The target is a bacterial NAD(P)H-binding protein, with this sequence: MKILILGAAGQISRMLTERLLNETNSEIVLYARRANSRLKVTSKRVEIISGDFQEKSKLVSAMSGVDVVYLNDMFDISATQMIVSAMDEAGVKRLIGATALGIYDEVPGAFGRWNDAMVGTNIPLFKSTAKVVEESDLDYTLLRLTWLYNQEGNEKYHLTLNGEPFIGAQVTWRRLRR

The starting design was a 63-residue minibinder: MSLHIEVERRQKKDDSERSAEDLLLELLAVEAMAAAMLRALGIDPAEVDRKVSIHIVIRTRYD

In silico complex, binder last:
Amino acid sequence: MKILILGAAGQISRMLTERLLNETNSEIVLYARRANSRLKVTSKRVEIISGDFQEKSKLVSAMSGVDVVYLNDMFDISATQMIVSAMDEAGVKRLIGATALGIYDEVPGAFGRWNDAMVGTNIPLFKSTAKVVEESDLDYTLLRLTWLYNQEGNEKYHLTLNGEPFIGAQVTWRRLRR
Amino acid sequence: MSLHIEVERRQKKDDSERSAEDLLLELLAVEAMAAAMLRALGIDPAEVDRKVSIHIVIRTRYD
């Protein structure tokens, strides 16, 4: 499997790359602005490409022989549109998009003030970028990380079915099938 | 404290059409997201089971 990681210098992307190298035989293309200076990964299975998300021909070229595109952070509508367009041109149908949206509940101190600002910005942006992906014909998985703070338990969480209002759910960390 | 990871997928005919490598990639991505957030919050990975509940919610979209 050959995987293109867009936004490869982000923290989640770096952790994913380490896991892929240690636990799989996948070939990896790492794509980010100034990637050659920001990433020091050395492996025969890794190619590093410096670029942004507005250079369509470079994106399409980076997708040569790629089976799956992983998009780290979905906060730029124009970038998301360009990536979907490049995937269509390159004939790559599989997308995994991942975004950390912030903490929904109160968090104290300076970190909480920073998080509240991020939540107010990130949720509307992701809703728009997710819609770009959802309206495409891509074979997609969208991963949304949110942080629910509670003091002693999971009192505010409920499982929702597809198409129903979100109420939340509690599941012990496990490997997923399906 | 609880991490919430929502997994939204486009509907597939059945699981036999999705490769084991694709499923592993999804799982590794979910685990990387959780690990990155725990690190950002300063939570020791060895203590996660005692201090953190991780919530994974699967949502399927039908075309």
């Amino acid at each position: 499997m050959k995987i293109l990681i867009l936004g490869a210098a982000g923290q989640i992307s770096r952790m994913l790359t380490e896991r892929l190298l240690n636990e799989t035989n996948s070939e990896i293309v790492l794509y980010a602005r100034r990637a050659n200076s920001r990433l020091k990964v050395t492996s025969k299975r890794v190619e590093i490409i410096s670029g942004d998300f507005q250079e369509k021909s470079k994106l399409v070229s980076a997708m040569s022989g790629v089976d799956v595109v992983y998009l780290n952070d979905m906060f730029d509508i124009s970038a998301t549109q360009m990536i979907v367009s490049a995937m269509d041109e390159a004939g790559v149908k599989r997308l995994i998009g991942a975004t950390a949206l912030g903490i929904y509940d109160e968090v104290p101190g300076a970190f909480g003030r920073w998080n509240d600002a991020m939540v107010g910005t990130n949720i509307p942006l992701f809703k728009s970028t997710a819609k770009v992906v959802e309206e495409s014909d891509l074979d997609y998985t969208l991963l949304r990380l949110t942080w629910l703070y509670n003091q002693e338990g999971n009192e505010k969480y409920h499982l929702t079915l597809n198409g129903e209002p979100f109420i939340g759910a509690q599941v012990t960390w496990r490997r997923l099938r399906r | 404290m609880s991490l919430h990871i929502e997994v939204e997928r486009r509907q597939k005919k059945d699981d036999s059409e999705r490769s084991a490598e694709d499923l592993l990639l999804e799982l590794l991505a979910v685990e990387a997201m959780a690990a990155a957030m725990l690190r950002a919050l300063g939570i020791d990975p060895a203590e996660v089971d005692r201090k953190v509940s991780i919530h994974i919610v699967i949502r399927t979209r039908y075309d």

The site combined an open strand edge with a neighboring hydrophobic surface. The binder's first strand paired through backbone hydrogen bonds with target residues Y140 to L148. Its helix lay across target I12, M15, L16, L20, I96, L143 and L145, with target R19, R94 and D139 offering charged partners around the rim. All structures and binding outcomes here were computed, not measured.

## Candidate 1: R10W

R10W was strongly disfavored by the calculation. Binder R10, on the first strand, had paired with the backbone of target Y140, rested against that residue, and hydrogen-bonded to the backbone of target E134, S136 and L138. With tryptophan, the binder could not be placed reliably. An indole probably cannot replace arginine's several hydrogen-bond donors.

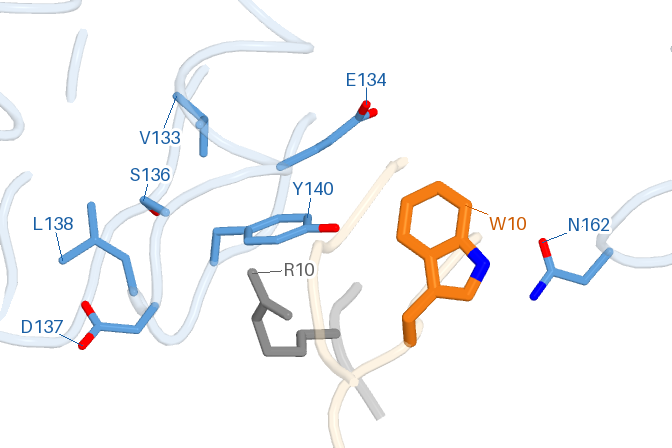
R10W overlaid on the template's pose near target E134, S136, L138 and Y140, with the old side chain gray, the new one orange and target residues blue. The close-ups each come from a single predicted structure, whose polar contacts are dashed; the description keeps to bonds found in a majority of the models.

## Candidate 2: E6M+R10E+A32W

E6M+R10E+A32W was predicted to diminish binding sharply, and gave no dependable pose. Binder E6 had formed a salt bridge with target R144, while A32, on the helix, had sat against target M15 and L16. Putting an acid among the backbone carbonyls around binder position 10 is a plausible cause, but the three changes cannot be separated.

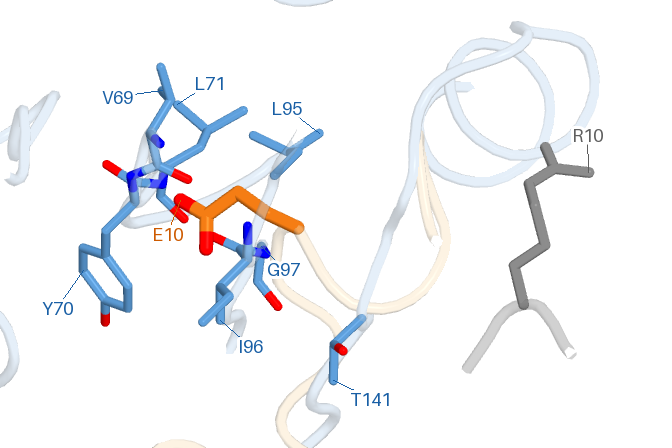
R10E overlaid on the template's pose, with target Y70, I96 and T141 among the residues drawn.

## Candidate 3: D15R

The calculation favored D15R. Binder D15, in a loop, had no consistent contact with the target. Arginine formed salt bridges with target D137 and D139 and a hydrogen bond to the D137 backbone, despite lying near target K93. Binder K12 also switched its salt bridge from target D139 to D137.

Replacing an acid with a long basic side chain beside two aspartates probably outweighed the hydrogen bonds lost at binder E8 and R10. This became the template.

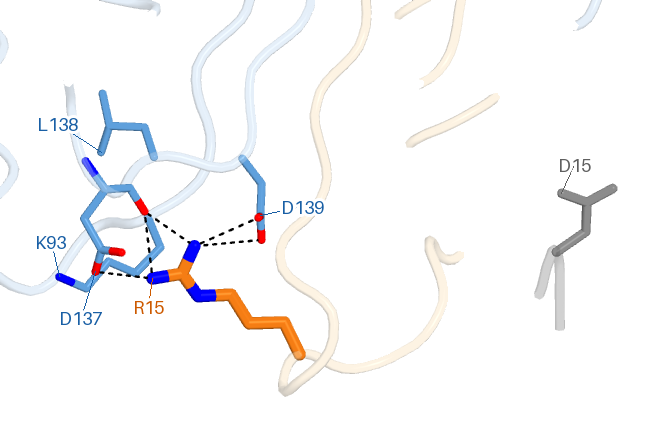
D15R beside target K93, D137 and D139, with the old binder overlaid on the new pose.

## Candidate 4: H4N+I54V+V57R

Predicted binding was essentially unchanged by H4N+I54V+V57R. Binder N4 kept the backbone pairing with target T146 but gave up histidine's packing against target T146, L148 and Y157. On the second strand, V54 still touched target W173, whereas R57 lost valine's contacts with target Y157 and F166. The pose shifted, and those lost contacts appeared dispensable in this combination.

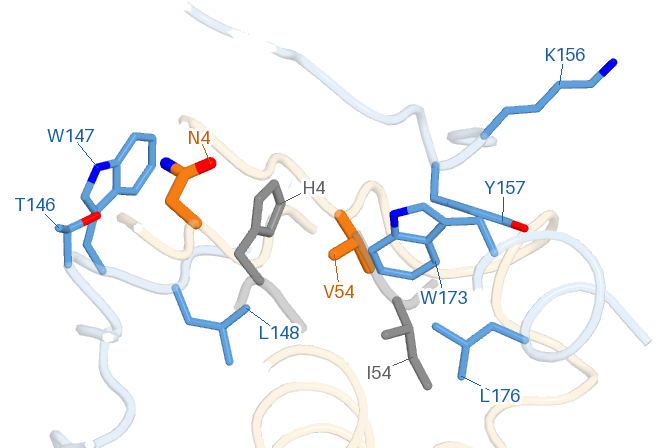
H4N and I54V with target T146, L148, Y157 and W173.

## Candidate 5: A35G+R59L+R61L

A35G+R59L+R61L was heavily disfavored by the calculation. On the binder's second strand, R59 had leaned on target F166 and R61 on target E164. L59 found no steady partner, and L61 only grazed target Y140. Binder position 35 made little contact either way, though glycine can loosen a helix. The pose moved and three helix contacts disappeared, with no single change identifiable as the cause.

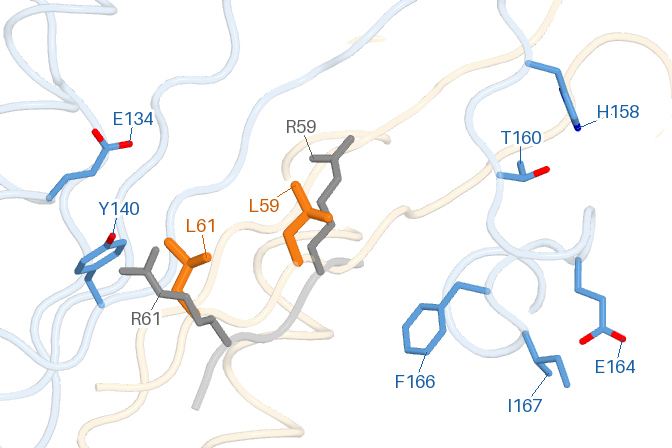
R59L and R61L near target Y140, E164 and F166.

## Candidate 6: L3M+R18E+I56Q

A large drop in binding was predicted for L3M+R18E+I56Q, which had no trustworthy placement. Binder L3 had contacted target W147, and I56 had nestled against target V171 and L176. R18E might have eased repulsion from target R94, but I56Q put a polar amide on a hydrophobic patch. That mismatch is one possible explanation.

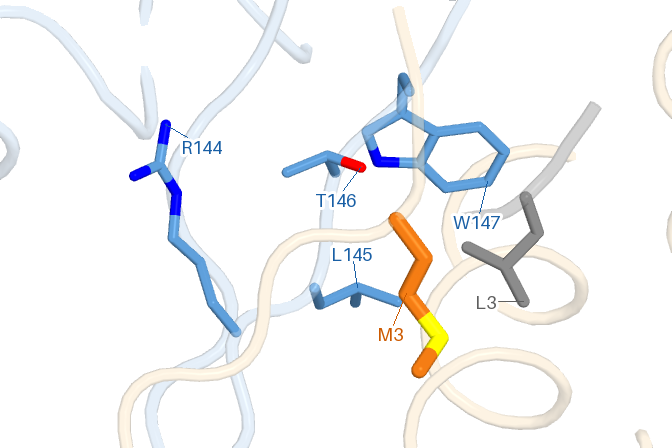
L3M overlaid on the template's pose near target L145, T146 and W147.

## Candidate 7: E8D

E8D made no appreciable difference to predicted binding. The shorter acid kept the binder strand's backbone pairing with target L142 and no longer sat close to the negative charge of target E134. Relieving that repulsion apparently counted for little.

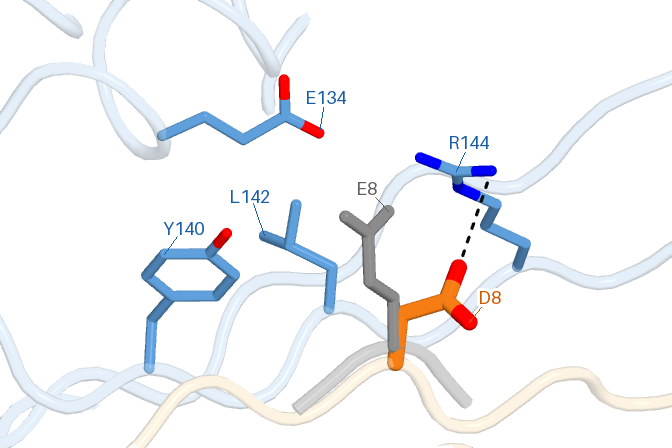
E8D with target E134, Y140, L142 and R144.

## Candidate 8: A32M

The calculation was indifferent to A32M. Methionine kept alanine's contacts with target M15 and L16 and also reached target R19. Elsewhere on the helix, binder M37 gained target L101, but A29 lost target L16 and M33 lost target I12. There seemed to be room for a flexible side chain, with gains and losses roughly canceling.

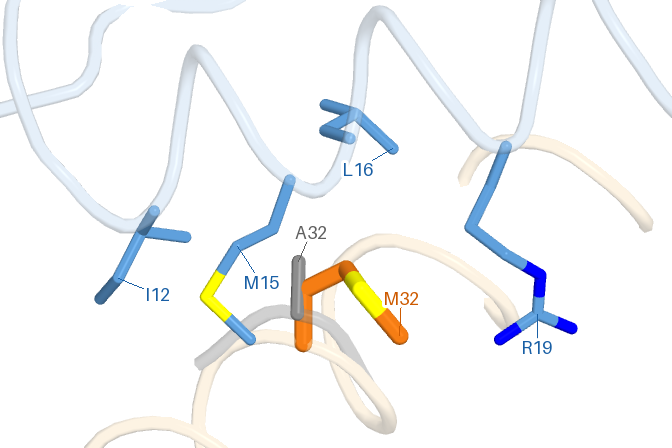
A32M with target I12, M15, L16 and R19.

## Candidate 9: V7E

V7E was predicted to diminish binding greatly, and the complex could no longer be modelled with confidence. Binder V7 had rested against target L143 in the middle of the paired strand. Valine suits both a strand and a hydrophobic neighbor, whereas glutamate would probably bury a charge with no partner.

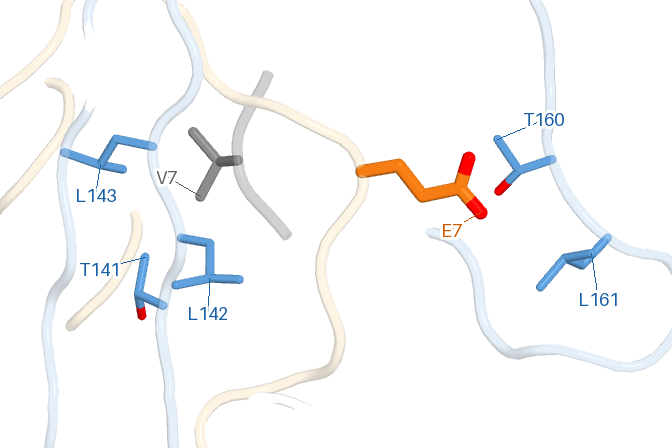
V7E overlaid on the template's pose beside target T141, L142 and L143.

## Candidate 10: L27F+K51Q+I56N

The calculation strongly disfavored L27F+K51Q+I56N and found no reliable arrangement. Binder L27 had only brushed target L176, and K51, in a loop, had no regular partner. I56 had the clearest role, against target V171 and L176. A polar replacement there was again a suspect, although the bulkier F27 could also have contributed.

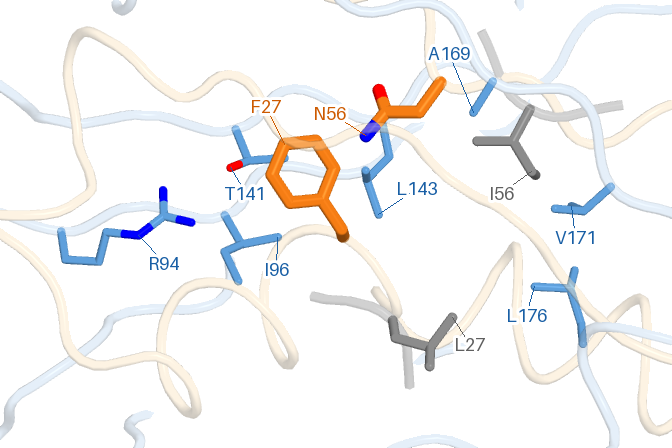
I56N and L27F overlaid on the template's pose near target L143, V171 and L176.

## Candidate 11: L25F+A32L+A36G

L25F+A32L+A36G was disfavored by the calculation. Binder L25 had occupied a pocket formed by target I3, L16, L20, V68 and I96. Phenylalanine kept those neighbors and added target M1 and Y70, while L32 reached target R19. G36, however, lost alanine's close fit against target Q11, I12 and M15.

The pose shifted, and binder I5, A29 and M33 each lost a hydrophobic contact. The larger side chains may have displaced the helix, or glycine may have weakened it.

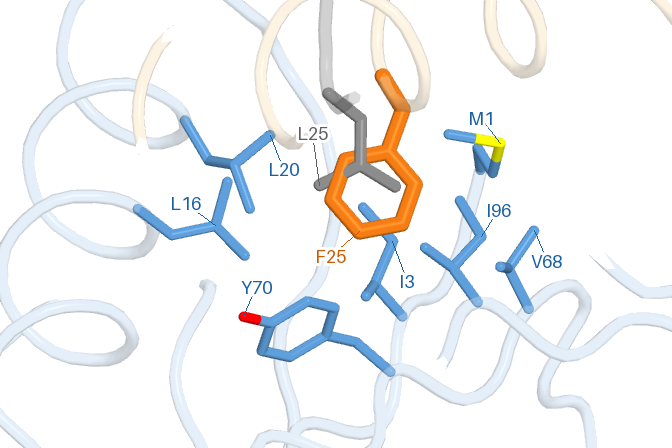
L25F among target M1, I3, L16, L20, V68, Y70 and I96.

## Candidate 12: E6R

E6R was neutral in the calculation. In this template, binder E6 held target R144 only through the backbone. Arginine preserved that pairing while bringing two positive charges together, and binder R18 gained hydrogen bonds to target Y140 and T141. The backbone probably mattered more than the charge at position 6.

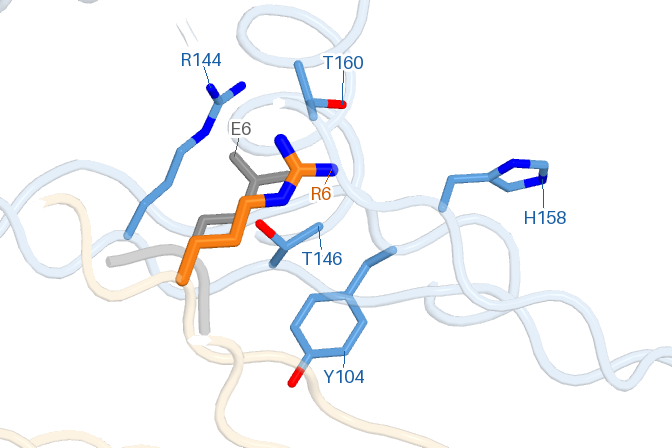
E6R with target R144, T146 and H158.

## Candidate 13: L3W+V7R+R61V

Binding was predicted to fall steeply with L3W+V7R+R61V, and no credible pose emerged. The original binder residues had contacted target W147, L143 and E164, respectively. V7R put a charge beside target L143, as V7E had, which suggests that either sign is unwelcome there. The other two changes leave that inference uncertain.

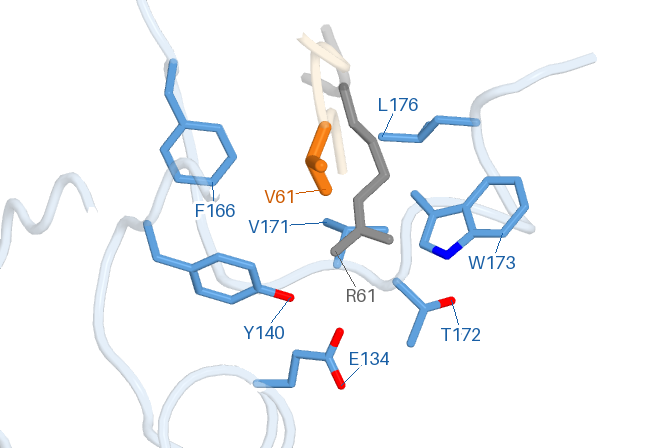
R61V with target E134, Y140 and F166 among the residues drawn.

## Candidate 14: I56W

On its own, I56W was strongly disfavored by the calculation, leaving the binder's position uncertain. Tryptophan is hydrophobic but probably too large for isoleucine's place against target V171 and L176. Together with the combinations containing I56Q and I56N, this suggested a need for a compact, nonpolar side chain.

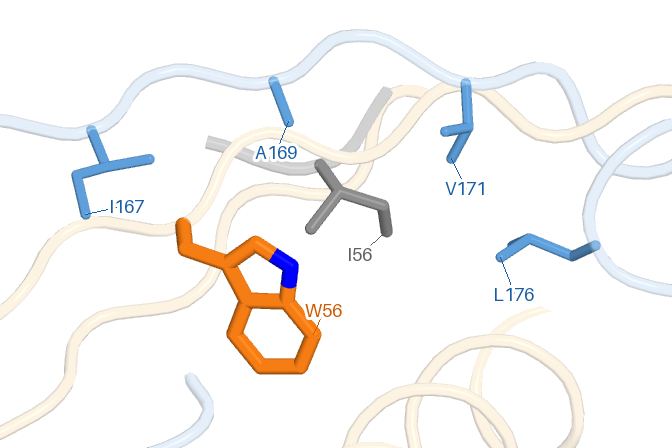
I56W overlaid on the template's pose near target I167, A169, V171 and L176.

## Candidate 15: L41V

L41V left predicted binding about level. Binder L41, at the end of the helix, had contacted target F111, whereas valine only skimmed target L148. The pose adjusted and a few other contacts went, but binder E8 gained a salt bridge with target R144. The F111 contact did not appear essential.

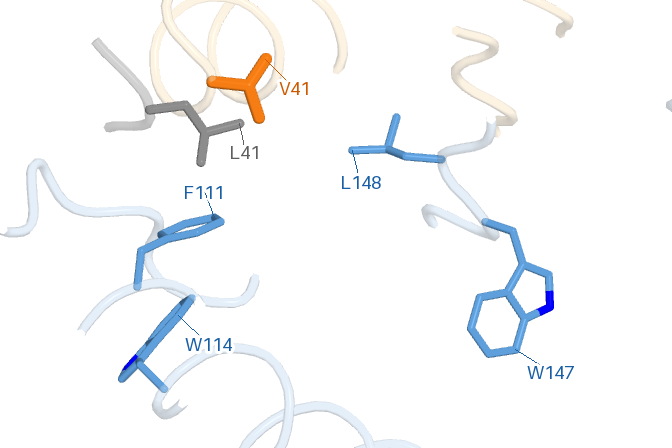
L41V with target F111, W114, W147 and L148.

## Candidate 16: M33L+M37G+V48K

M33L+M37G+V48K was predicted to boost binding. Binder L33 kept methionine's contacts with target L143 and L145 but dropped those with target I12, A98 and T99. M37 had lain against target W114, L145 and W147, while glycine made only glancing contact with the last two. In the binder's loop, K48 lost valine's contact with target W173.

These losses do not explain the gain. Removing bulk may have let the helix settle into its shifted pose, but no change was tested alone. All three were carried into the template.

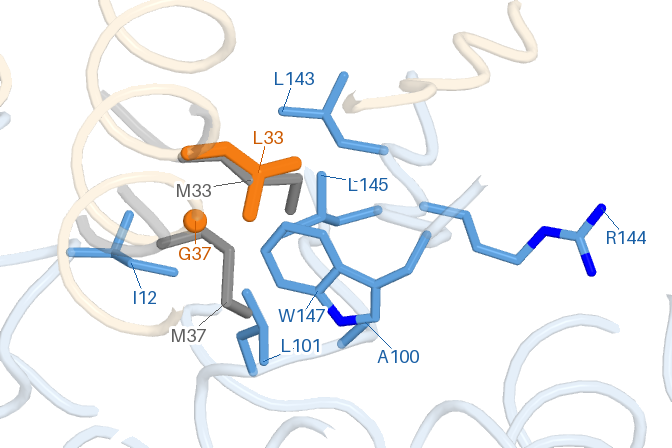
M33L and M37G with target I12, L143, L145 and W147.

## Candidate 17: D22S

D22S was predicted to diminish binding substantially. Binder D22, early in the helix, had formed a salt bridge with target R94. Serine made only faint contact with target M1 and R94, and binder L24 and A29 lost their contacts with target T24 and L16. The charge pair probably anchored this end of the helix.

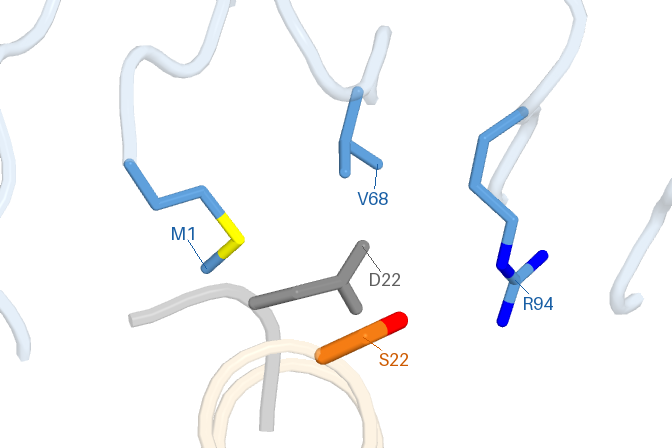
D22S with target M1, V68 and R94.

## Candidate 18: A40V

The calculation disfavored A40V by a wide margin. Binder A40 had no steady target contact, and valine gained one with target W147. However, the pose shifted, and binder R15 lost its packing against target D137. A branched side chain may have crowded the end of the helix, though the contacts explain little of so large a penalty.

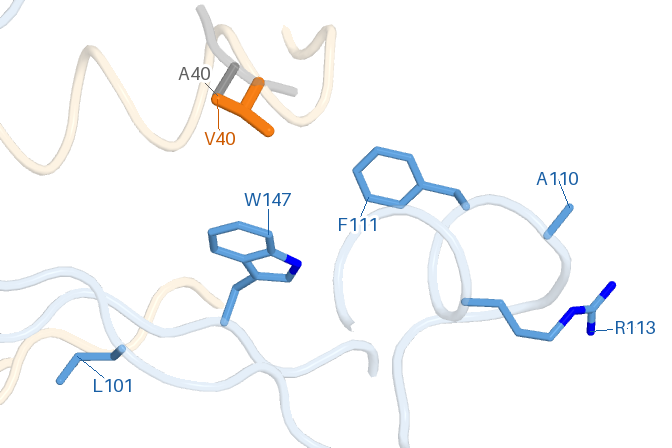
A40V with target L101, F111 and W147.

## What the target wants

The best design was candidate 16, carrying D15R+M33L+M37G+V48K, and it was predicted to bind far better than the start: MSLHIEVERRQKKDRSERSAEDLLLELLAVEALAAAGLRALGIDPAEKDRKVSIHIVIRTRYD

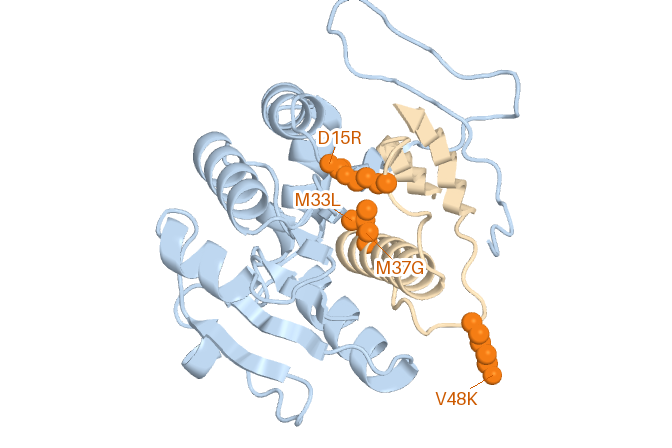
The final complex, with the target pale blue, the binder pale orange and side chains that differ from the start shown as orange spheres.

The predictions favored a binder strand paired along target Y140 to T146. Binder positions 4, 6 and 8 worked through the backbone and tolerated the replacements tried, at least where these left a reliable pose. Position 7 was best kept as a small hydrophobic residue against target L143, and position 10 as an arginine bonding to the target backbone.

At the rim, the calculation favored arginine at binder position 15, facing target D137 and D139, and aspartate at 22, facing target R94. On the hydrophobic surface, the best design used leucines at binder positions 25 and 33 and small residues at 36, 37 and 40. Isoleucine remained the preferred choice at 56, although it made no steady target contact in the final pose.

The predictions argued against a charge at binder position 7, tryptophan at 10 or 56, losing the acid at 22, and a branched side chain at 40. Extra contacts alone were a poor guide to predicted binding.